Scientist: The target is a YbjN domain-containing protein from Luteimonas, possibly just one domain of it. What is its site like?

Colleague: It consists of strands bearing aromatic side chains, bordered by acidic loops. Every structure and outcome here is computed; none comes from an experiment.

Scientist: The target sequence is MGKTAMNGVLALLLAAGLPMAPAHAAGGGVTGPQVVAVLAQMDLEPELTTDSVGDPMVKFRIGGLNAFANFYDCNAGTCGSLQLEVGIDMPDGVSLQMANVLNTRYRYIRVHLDDEMDPFIQYDFEVLHTDPAAHITSQVELYGGLLEKVTEAIDF

The starting design, a 63-residue minibinder, is MKDIKFGEDYFEFDGRKYYLEDGKMSGAMLQEDVELVKRYAKENKLEEKLEKFKEAVRNTYKN

The predicted pose of the binder on its target:
């Protein structure tokens, strides 16, 4: 049997290596560089780094805030989910009642307080089986809008 | 009973890890749980490690 044409009808072999319109990890997740490329296209000043467990982590700027894309469900640098995160140092912290108000008022994000009563605004989403560039862009825009509402609500 | 363990690079609380160098954590603690960790650290002379974690969180993640 020749090389490709006939066994290319067995283009079931193409399934073994064929990328489609999403040219990224074929629905298997995202890498740090892929997320950097998306955030750079959004003009959010991304910086790729590595966290203490060796997973990618991307710092970026949104709404005048330093934010992070934390990577989860990773295998060899390709990860199945992301968590967007902003922490805020409030001189007198935020009350537990305010945190509950924010969590009931806004969809998608969650807010928790650390031991100094400082809020962390997090948003986790899956990136498997997606067009990563369009999906991540949409999720980051959504998050940025919610961050603006949260910071206004806590008077930051 | 919730387990508290301090290692060289992280501490654990109830199966969640809290990394001393960059402040990475796998889940938040309730305020009452924070007090348990603080007491444990005091009783076991581990306050410097707990303070290192708190400084790492401030320096890494907070605006």
């Amino acid at each position: 049997m020749g090389k490709t044409a006939m066994n290319g009808v067995l283009a079931l072999l193409l399934a073994a290596g064929l990328p489609m319109a999403p040219a990224h990890a074929a629905g298997g997740g995202v890498t740090g560089p892929q997320v950097v490329a998306v955030l750079a296209q959004m003009d959010l000043e991304p910086e790729l780094t590595t966290d203490s467990v060796g997973d990618p982590m991307v710092k970026f700027r949104i709404g005048g805030l330093n934010a992070f894309a934390n990577f989860y469900d990773c295998n060899a640098g390709t990860c199945g989910s992301l968590q967007l995160e902003v922490g805020i140092d409030m001189p007198d912290g935020v009350s537990l009642q305010m945190a509950n108000v924010l969590n009931t008022r806004y969809r998608y994000i969650r807010v928790h307080l650390d031991d100094e009563m400082d809020p962390f605004i997090q948003y986790d989403f899956e990136v498997l089986h997606t067009d990563p560039a369009a999906h991540i862009t949409s999720q980051v825009e959504l998050y940025g809008g919610l961050l603006e509402k949260v910071t206004e609500a806590i008077d930051f | 009973m919730k387990d508290i363990k301090f290692g060289e690079d992280y501490f654990e609380f109830d199966g969640r890890k809290y990394y001393l160098e960059d402040g990475k954590m796998s889940g938040a603690m309730l305020q009452e749980d924070v007090e348990l960790v603080k007491r444990y650290a005091k009783e076991n002379k581990l306050e410097e490690k707990l303070e290192k974690f708190k400084e790492a969180v401030r320096n890494t993640y907070k605006n």

How does it sit?

Colleague: Binder Tyr19, Asp22 and Lys24 meet target Asp51 to Val53. At the binder's tail, Lys62 pairs with target acids, while Tyr61 and Asn63 hydrogen-bond to the target's backbone. Each variant is compared with the parent, the best design so far.

Scientist: What about tyrosine in place of the binder's loop residue Lys24, with arginine in place of Lys38 in helix 1?

Colleague: Predicted affinity is lower, and no reliable pose emerges. Lys38 only grazes target Asp115, so losing Lys24's salt bridge to target Asp51 may matter more.

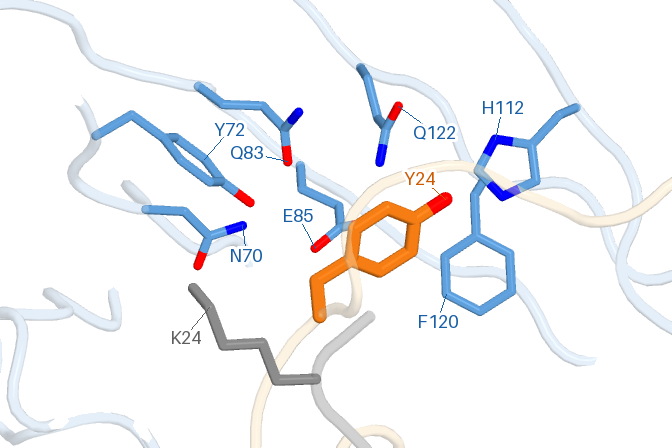
Tyrosine in place of Lys24, overlaid on the parent's pose near target Tyr72 and Glu85, with old side chains gray, new ones orange and target residues blue. These views use one predicted model apiece and draw its polar contacts as dashes; the text goes by what most predictions agree on, which may be fewer bonds.

Scientist: And glutamate in place of loop residue Asp3, with leucine in place of Ala41 in helix 1?

Colleague: Predicted affinity is much higher, making this the parent. Neither position steadily touches the target, so the effect is presumably indirect. The binder shifts: Tyr19 leaves target Ser52 and Val53, while binder Ala28, Leu30 and Gln31 settle against target Met57, Asn70 and Phe120, respectively.

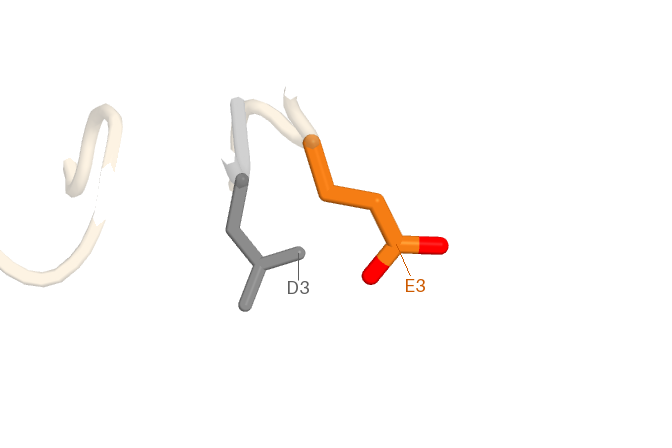
Glutamate in place of Asp3, with the old binder overlaid on the new pose and no target residue nearby.

Scientist: Phenylalanine in place of Arg16 in strand 3, and glycine in place of Lys62?

Colleague: That lowers predicted affinity. Position 16 moves from target Asp51 to Ser52. Glycine makes a backbone hydrogen bond to target Asn66, but surrenders lysine's packing and its salt bridges to target Asp114, Glu116 and Asp118, probably the greater cost.

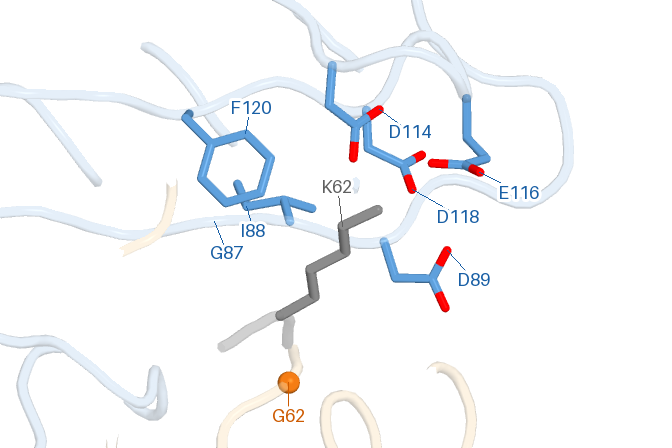
Glycine in place of Lys62, near target Asp114, Glu116 and Asp118.

Scientist: In the loop before helix 1, what about glutamate in place of Gly27 and methionine in place of Leu30?

Colleague: The predicted affinity drops. Position 27 has no lasting contact either way. Methionine keeps target Tyr72 but trades Asn70 for Asp51; branched leucine may fit better.

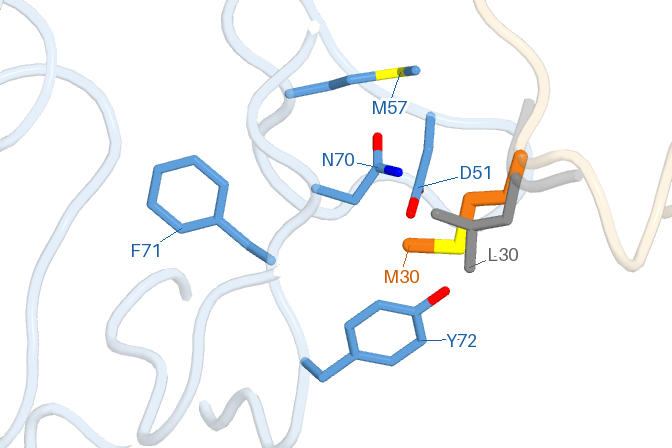
Methionine in place of Leu30, near target Asp51, Asn70 and Tyr72.

Scientist: Threonine in place of Glu35 in helix 1, plus tryptophan in place of the terminal Asn63?

Colleague: Predicted affinity is far lower, and the binder's placement becomes uncertain. Glu35 only brushes target Asp114. Asn63 lies against target Leu65 and Phe156 and hydrogen-bonds to the backbone of Asn66, Gly87 and Asp89, an arrangement a bulky ring could disrupt.

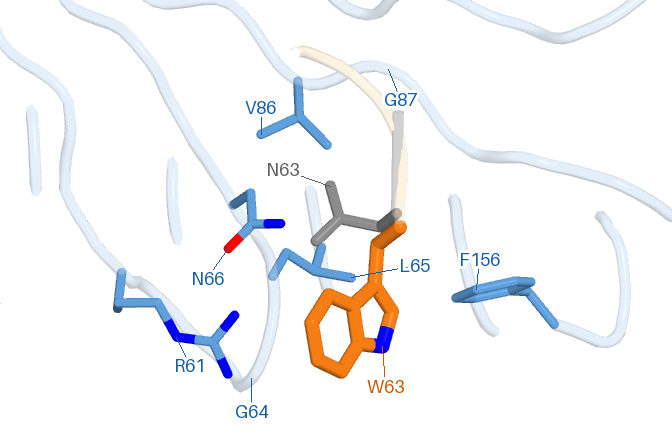
Tryptophan in place of Asn63, near target Leu65, Asn66 and Phe156.

Scientist: Lysine in place of Arg16, and arginine in place of Gln31 in helix 1?

Colleague: Predicted affinity is essentially unchanged, so the parent stays. Lysine exchanges packing on target Asp51 for hydrogen bonds to Thr50 and Asp51. Arg31 keeps target Phe120 and turns contact with Glu85 into a salt bridge. New polar bonds may merely repay the cost of shedding water.

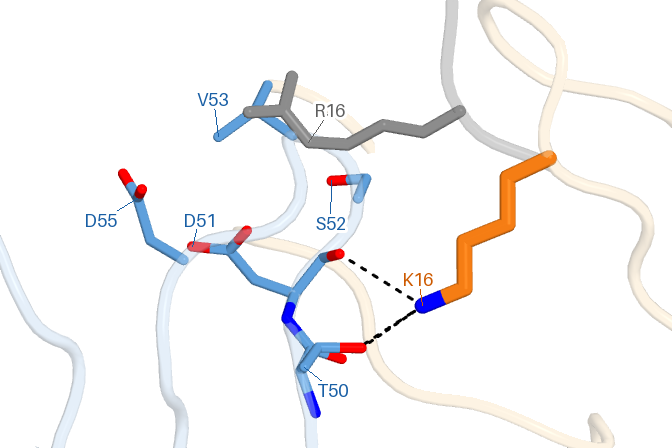
Lysine in place of Arg16, near target Thr50 and Asp51.

Scientist: Suppose arginine in place of Gln31 comes with tryptophan in place of loop residue Met29?

Colleague: Then predicted affinity falls sharply. Arg31 again pairs with target Glu85, but tryptophan loses methionine's faint contact with target Met57. Binder Leu30 and Glu32 also release target Asn70 and Tyr72. Since Arg31 was tolerated before, suspicion falls on tryptophan.

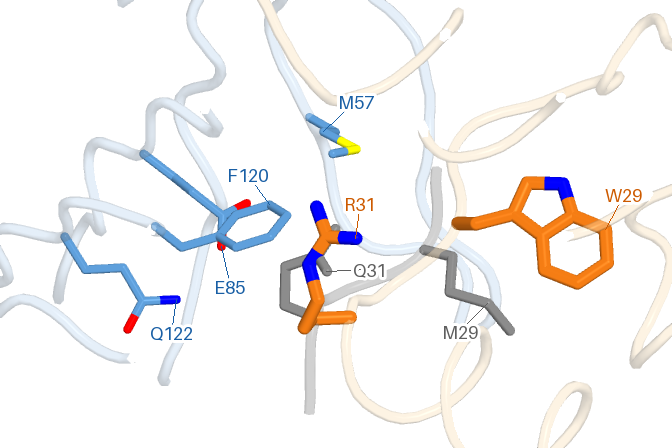
Arginine in place of Gln31 and tryptophan in place of Met29, near target Met57, Glu85 and Phe120.

Scientist: Lysine in place of Arg16, with tyrosine in place of Lys62?

Colleague: Predicted affinity is lower. Lys16, tolerated earlier, hydrogen-bonds to the backbone of target Thr50. Tyrosine packs against target Phe120 and hydrogen-bonds to Asp114, but a neutral ring cannot form salt bridges, which likely explains the decline.

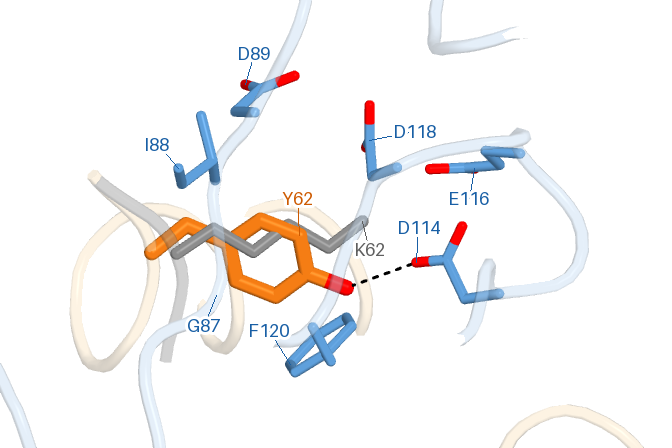
Tyrosine in place of Lys62, near target Asp114, Asp118 and Phe120.

Scientist: Leucine in place of Lys17 in strand 3, and valine in place of Gln31?

Colleague: This variant has lower predicted affinity. Position 17 stays off the interface. Valine retains target Phe120 but loses Glu85, perhaps being too short, and binder Leu30 and Glu32 lose target Asn70 and Tyr72.

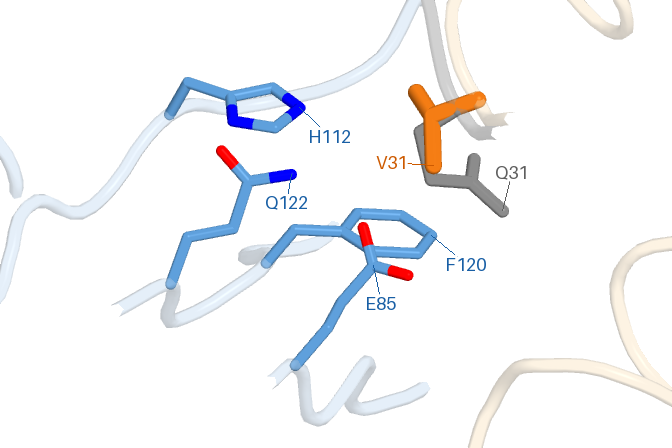
Valine in place of Gln31, near target Glu85 and Phe120.

Scientist: What of lysine in place of both Arg16 and Met29?

Colleague: Predicted affinity is much lower, without a dependable pose. Lys16 was tolerated before, which points toward position 29. Methionine's slight contact with target Met57 hardly explains this; it may help shape the binder's loop.

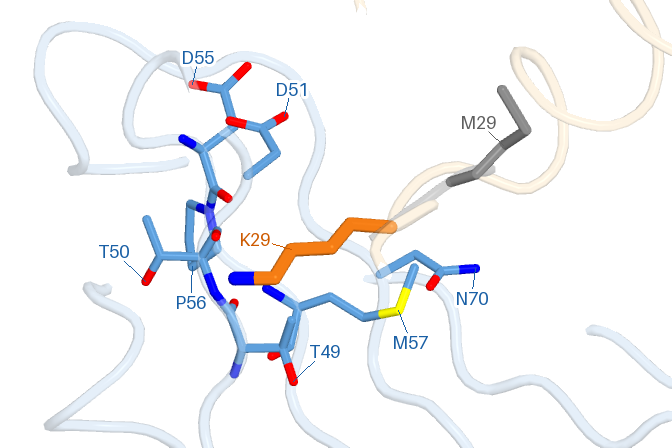
Lysine in place of Met29, overlaid on the parent's pose near target Asp51 and Met57.

Scientist: Glycine in place of Lys38, and glutamate in place of Lys62?

Colleague: Predicted affinity plunges, and no pose is trustworthy. In this parent, Lys38 pairs with target Asp114 and Asp115. Both lysines' salt bridges are forfeited, glutamate would face like charges, and glycine may loosen the helix.

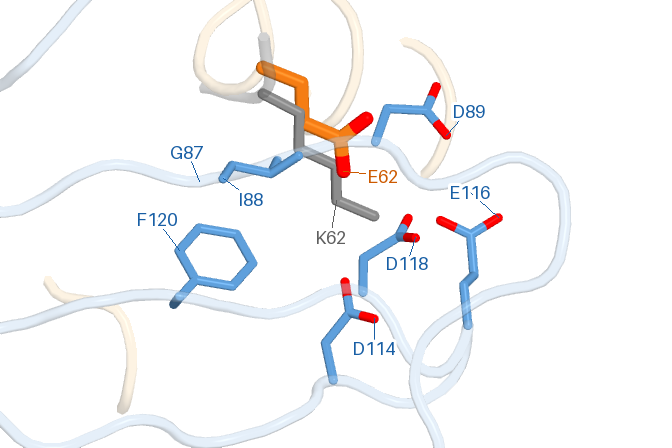
Glutamate in place of Lys62, overlaid on the parent's pose near target Asp114, Glu116 and Asp118.

Scientist: Tyrosine in place of Met29, alongside arginine in place of Gln31?

Colleague: Predicted affinity is far lower. Arg31 bonds to target Glu85 and His112, but tyrosine only skims target Ser52 and Met57. As with tryptophan, binder Leu30 and Glu32 lose their partners, suggesting that a ring distorts this loop.

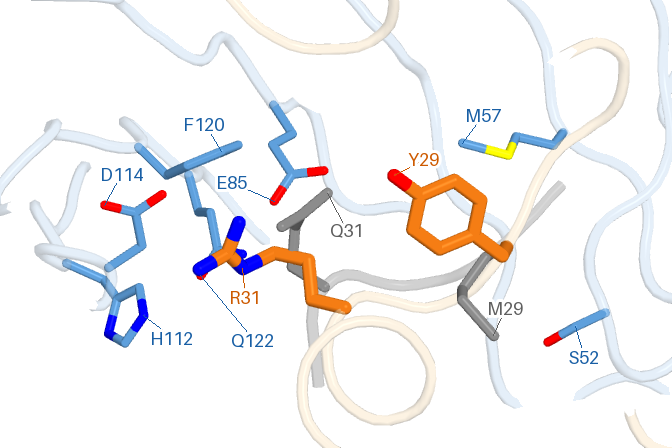
Arginine in place of Gln31 and tyrosine in place of Met29, near target Met57, Glu85 and His112.

Scientist: Glutamine in place of Arg16, and glutamate in place of Leu30?

Colleague: The result is lower predicted affinity. Position 16 slides from target Asp51 to Ser52. Glutamate hydrogen-bonds to target Tyr72, but loses Asn70 and brings negative charge beside Asp51, where repulsion is plausible.

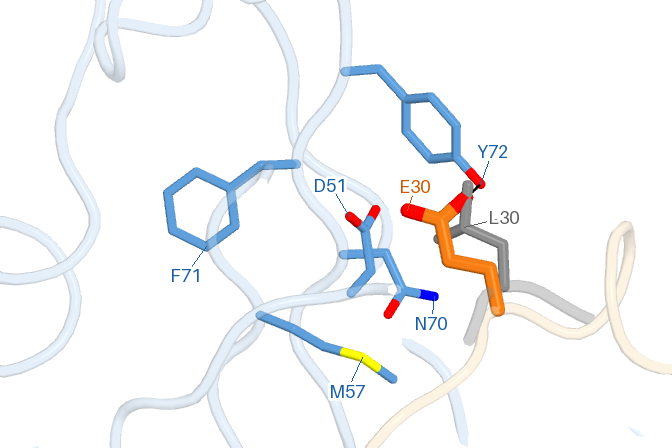
Glutamate in place of Leu30, near target Asp51, Asn70 and Tyr72.

Scientist: Phenylalanine in place of Leu30, with leucine in place of Lys62?

Colleague: Predicted affinity is much lower, and the docking is unresolved. Phenylalanine may crowd target Asn70 and Tyr72, while Leu62 offers the target's acids no countercharge. Either could be responsible.

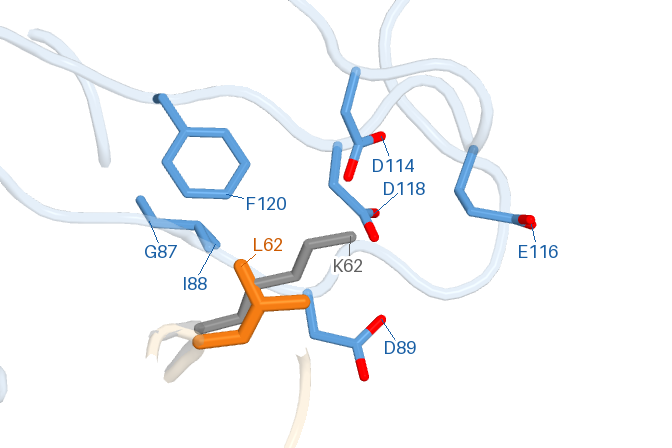
Leucine in place of Lys62, near target Asp114, Glu116 and Asp118.

Scientist: In helix 2, lysine in place of Glu55 and alanine in place of Thr60?

Colleague: Predicted affinity is far higher, and this becomes the parent. Position 55 has no stable contact, and position 60 grazes target Phe68 before and after. Binder Tyr61 regains its backbone hydrogen bond to target Gly87. Added positive charge may suit the acidic target, and alanine favors helices, but their contributions cannot be separated.

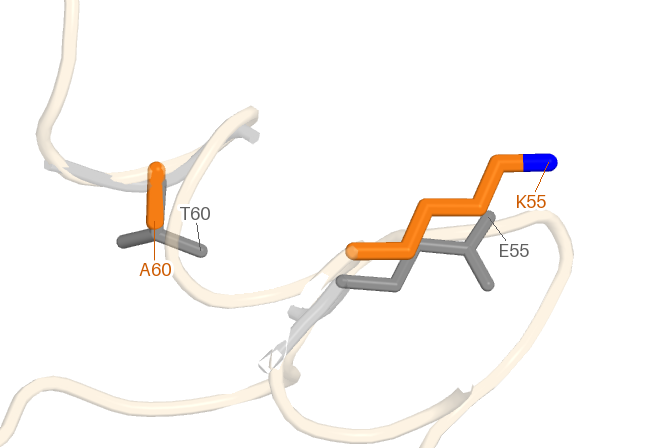
Alanine in place of Thr60 and lysine in place of Glu55, with no target residue close enough to show.

Scientist: Glutamine in place of Met29, and isoleucine in place of Asn63?

Colleague: Predicted affinity drops steeply, leaving no credible pose. Met29 rests on target Ser52 in this parent, and polar glutamine may suit that loop poorly. Isoleucine lacks asparagine's amide for bonding to the target's backbone.

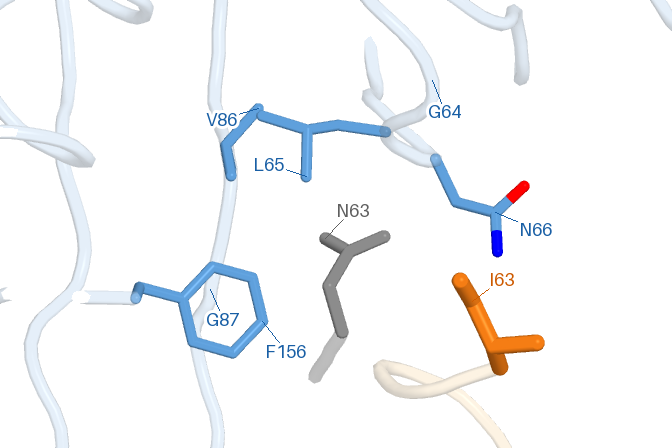
Isoleucine in place of Asn63, overlaid on the parent's pose near target Asn66, Gly87 and Phe156.

Scientist: Isoleucine in place of Tyr18 in strand 3, with glutamate in place of Lys62?

Colleague: Predicted affinity is far lower, with the binding position uncertain. Tyr18 only brushes target Asp51 and Ser52, though it may support the fold. Reversing the charge amid the target's acids is the likelier cause.

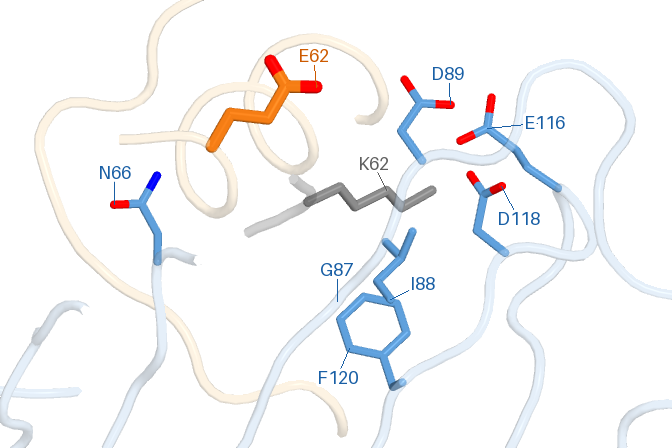
Glutamate in place of Lys62, overlaid on the parent's pose near target Asp89, Glu116 and Asp118.

Scientist: Tryptophan in place of Phe13 in strand 2, and glycine in place of Ala60?

Colleague: There is a large fall in predicted affinity, and no convincing pose. Phe13 lies against target Ser52, where tryptophan may be too large. Ala60 scarcely meets target Phe68, but glycine could fray the helix leading into the binder's tail.

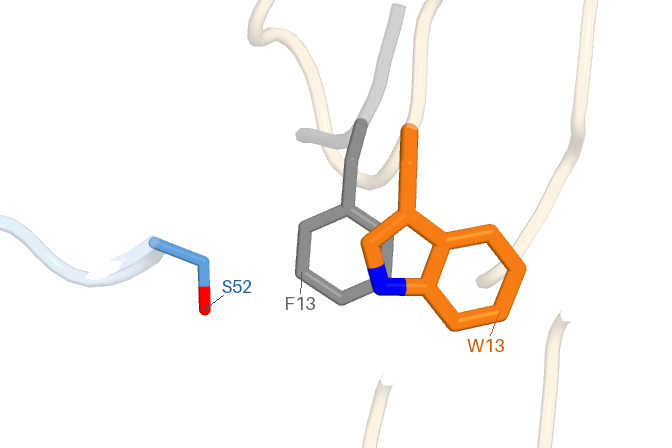
Tryptophan in place of Phe13, near target Ser52.

Scientist: Which design is best overall?

Colleague: The one carrying Glu3, Leu41, Lys55 and Ala60, with a confidently modelled interface and far higher predicted affinity than the start: MKEIKFGEDYFEFDGRKYYLEDGKMSGAMLQEDVELVKRYLKENKLEEKLEKFKKAVRNAYKN

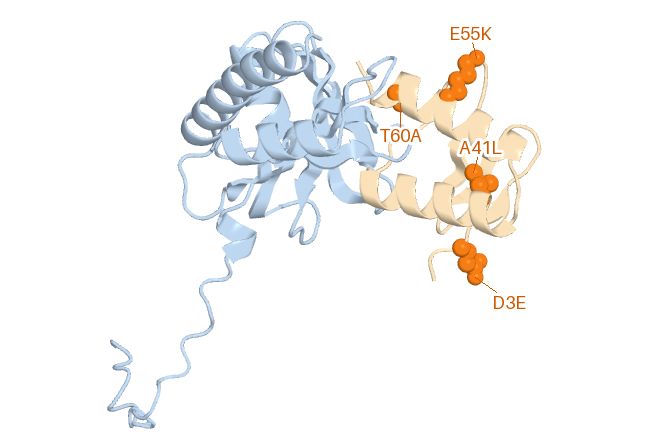
The final complex, with the target pale blue, the binder pale orange and side chains changed from the start as orange spheres.

Scientist: So what does this target want from a binder?

Colleague: The predictions favor positive side chains facing the target's acidic loop: binder Lys62 against Asp114, Glu116 and Asp118, supported by binder Lys38, Lys42, Lys54 and Arg58. They favor aromatic Tyr61 on target Phe68, and compact, polar Asn63 bonding to the backbone around target Gly87. Elsewhere they favor binder Phe13 and Met29 against target Ser52, leucine at 30 on target Asn70 and Tyr72, and a long polar side chain at 31 over target Phe120.

Because the replacements come in pairs, individual preferences remain inferences. Still, the predictions argue against neutral or acidic residues at binder position 62, rings or polar residues at 29, and large hydrophobes at 63. They favor keeping the contact residues and adjusting positions with little or no target contact, where all the retained replacements lie.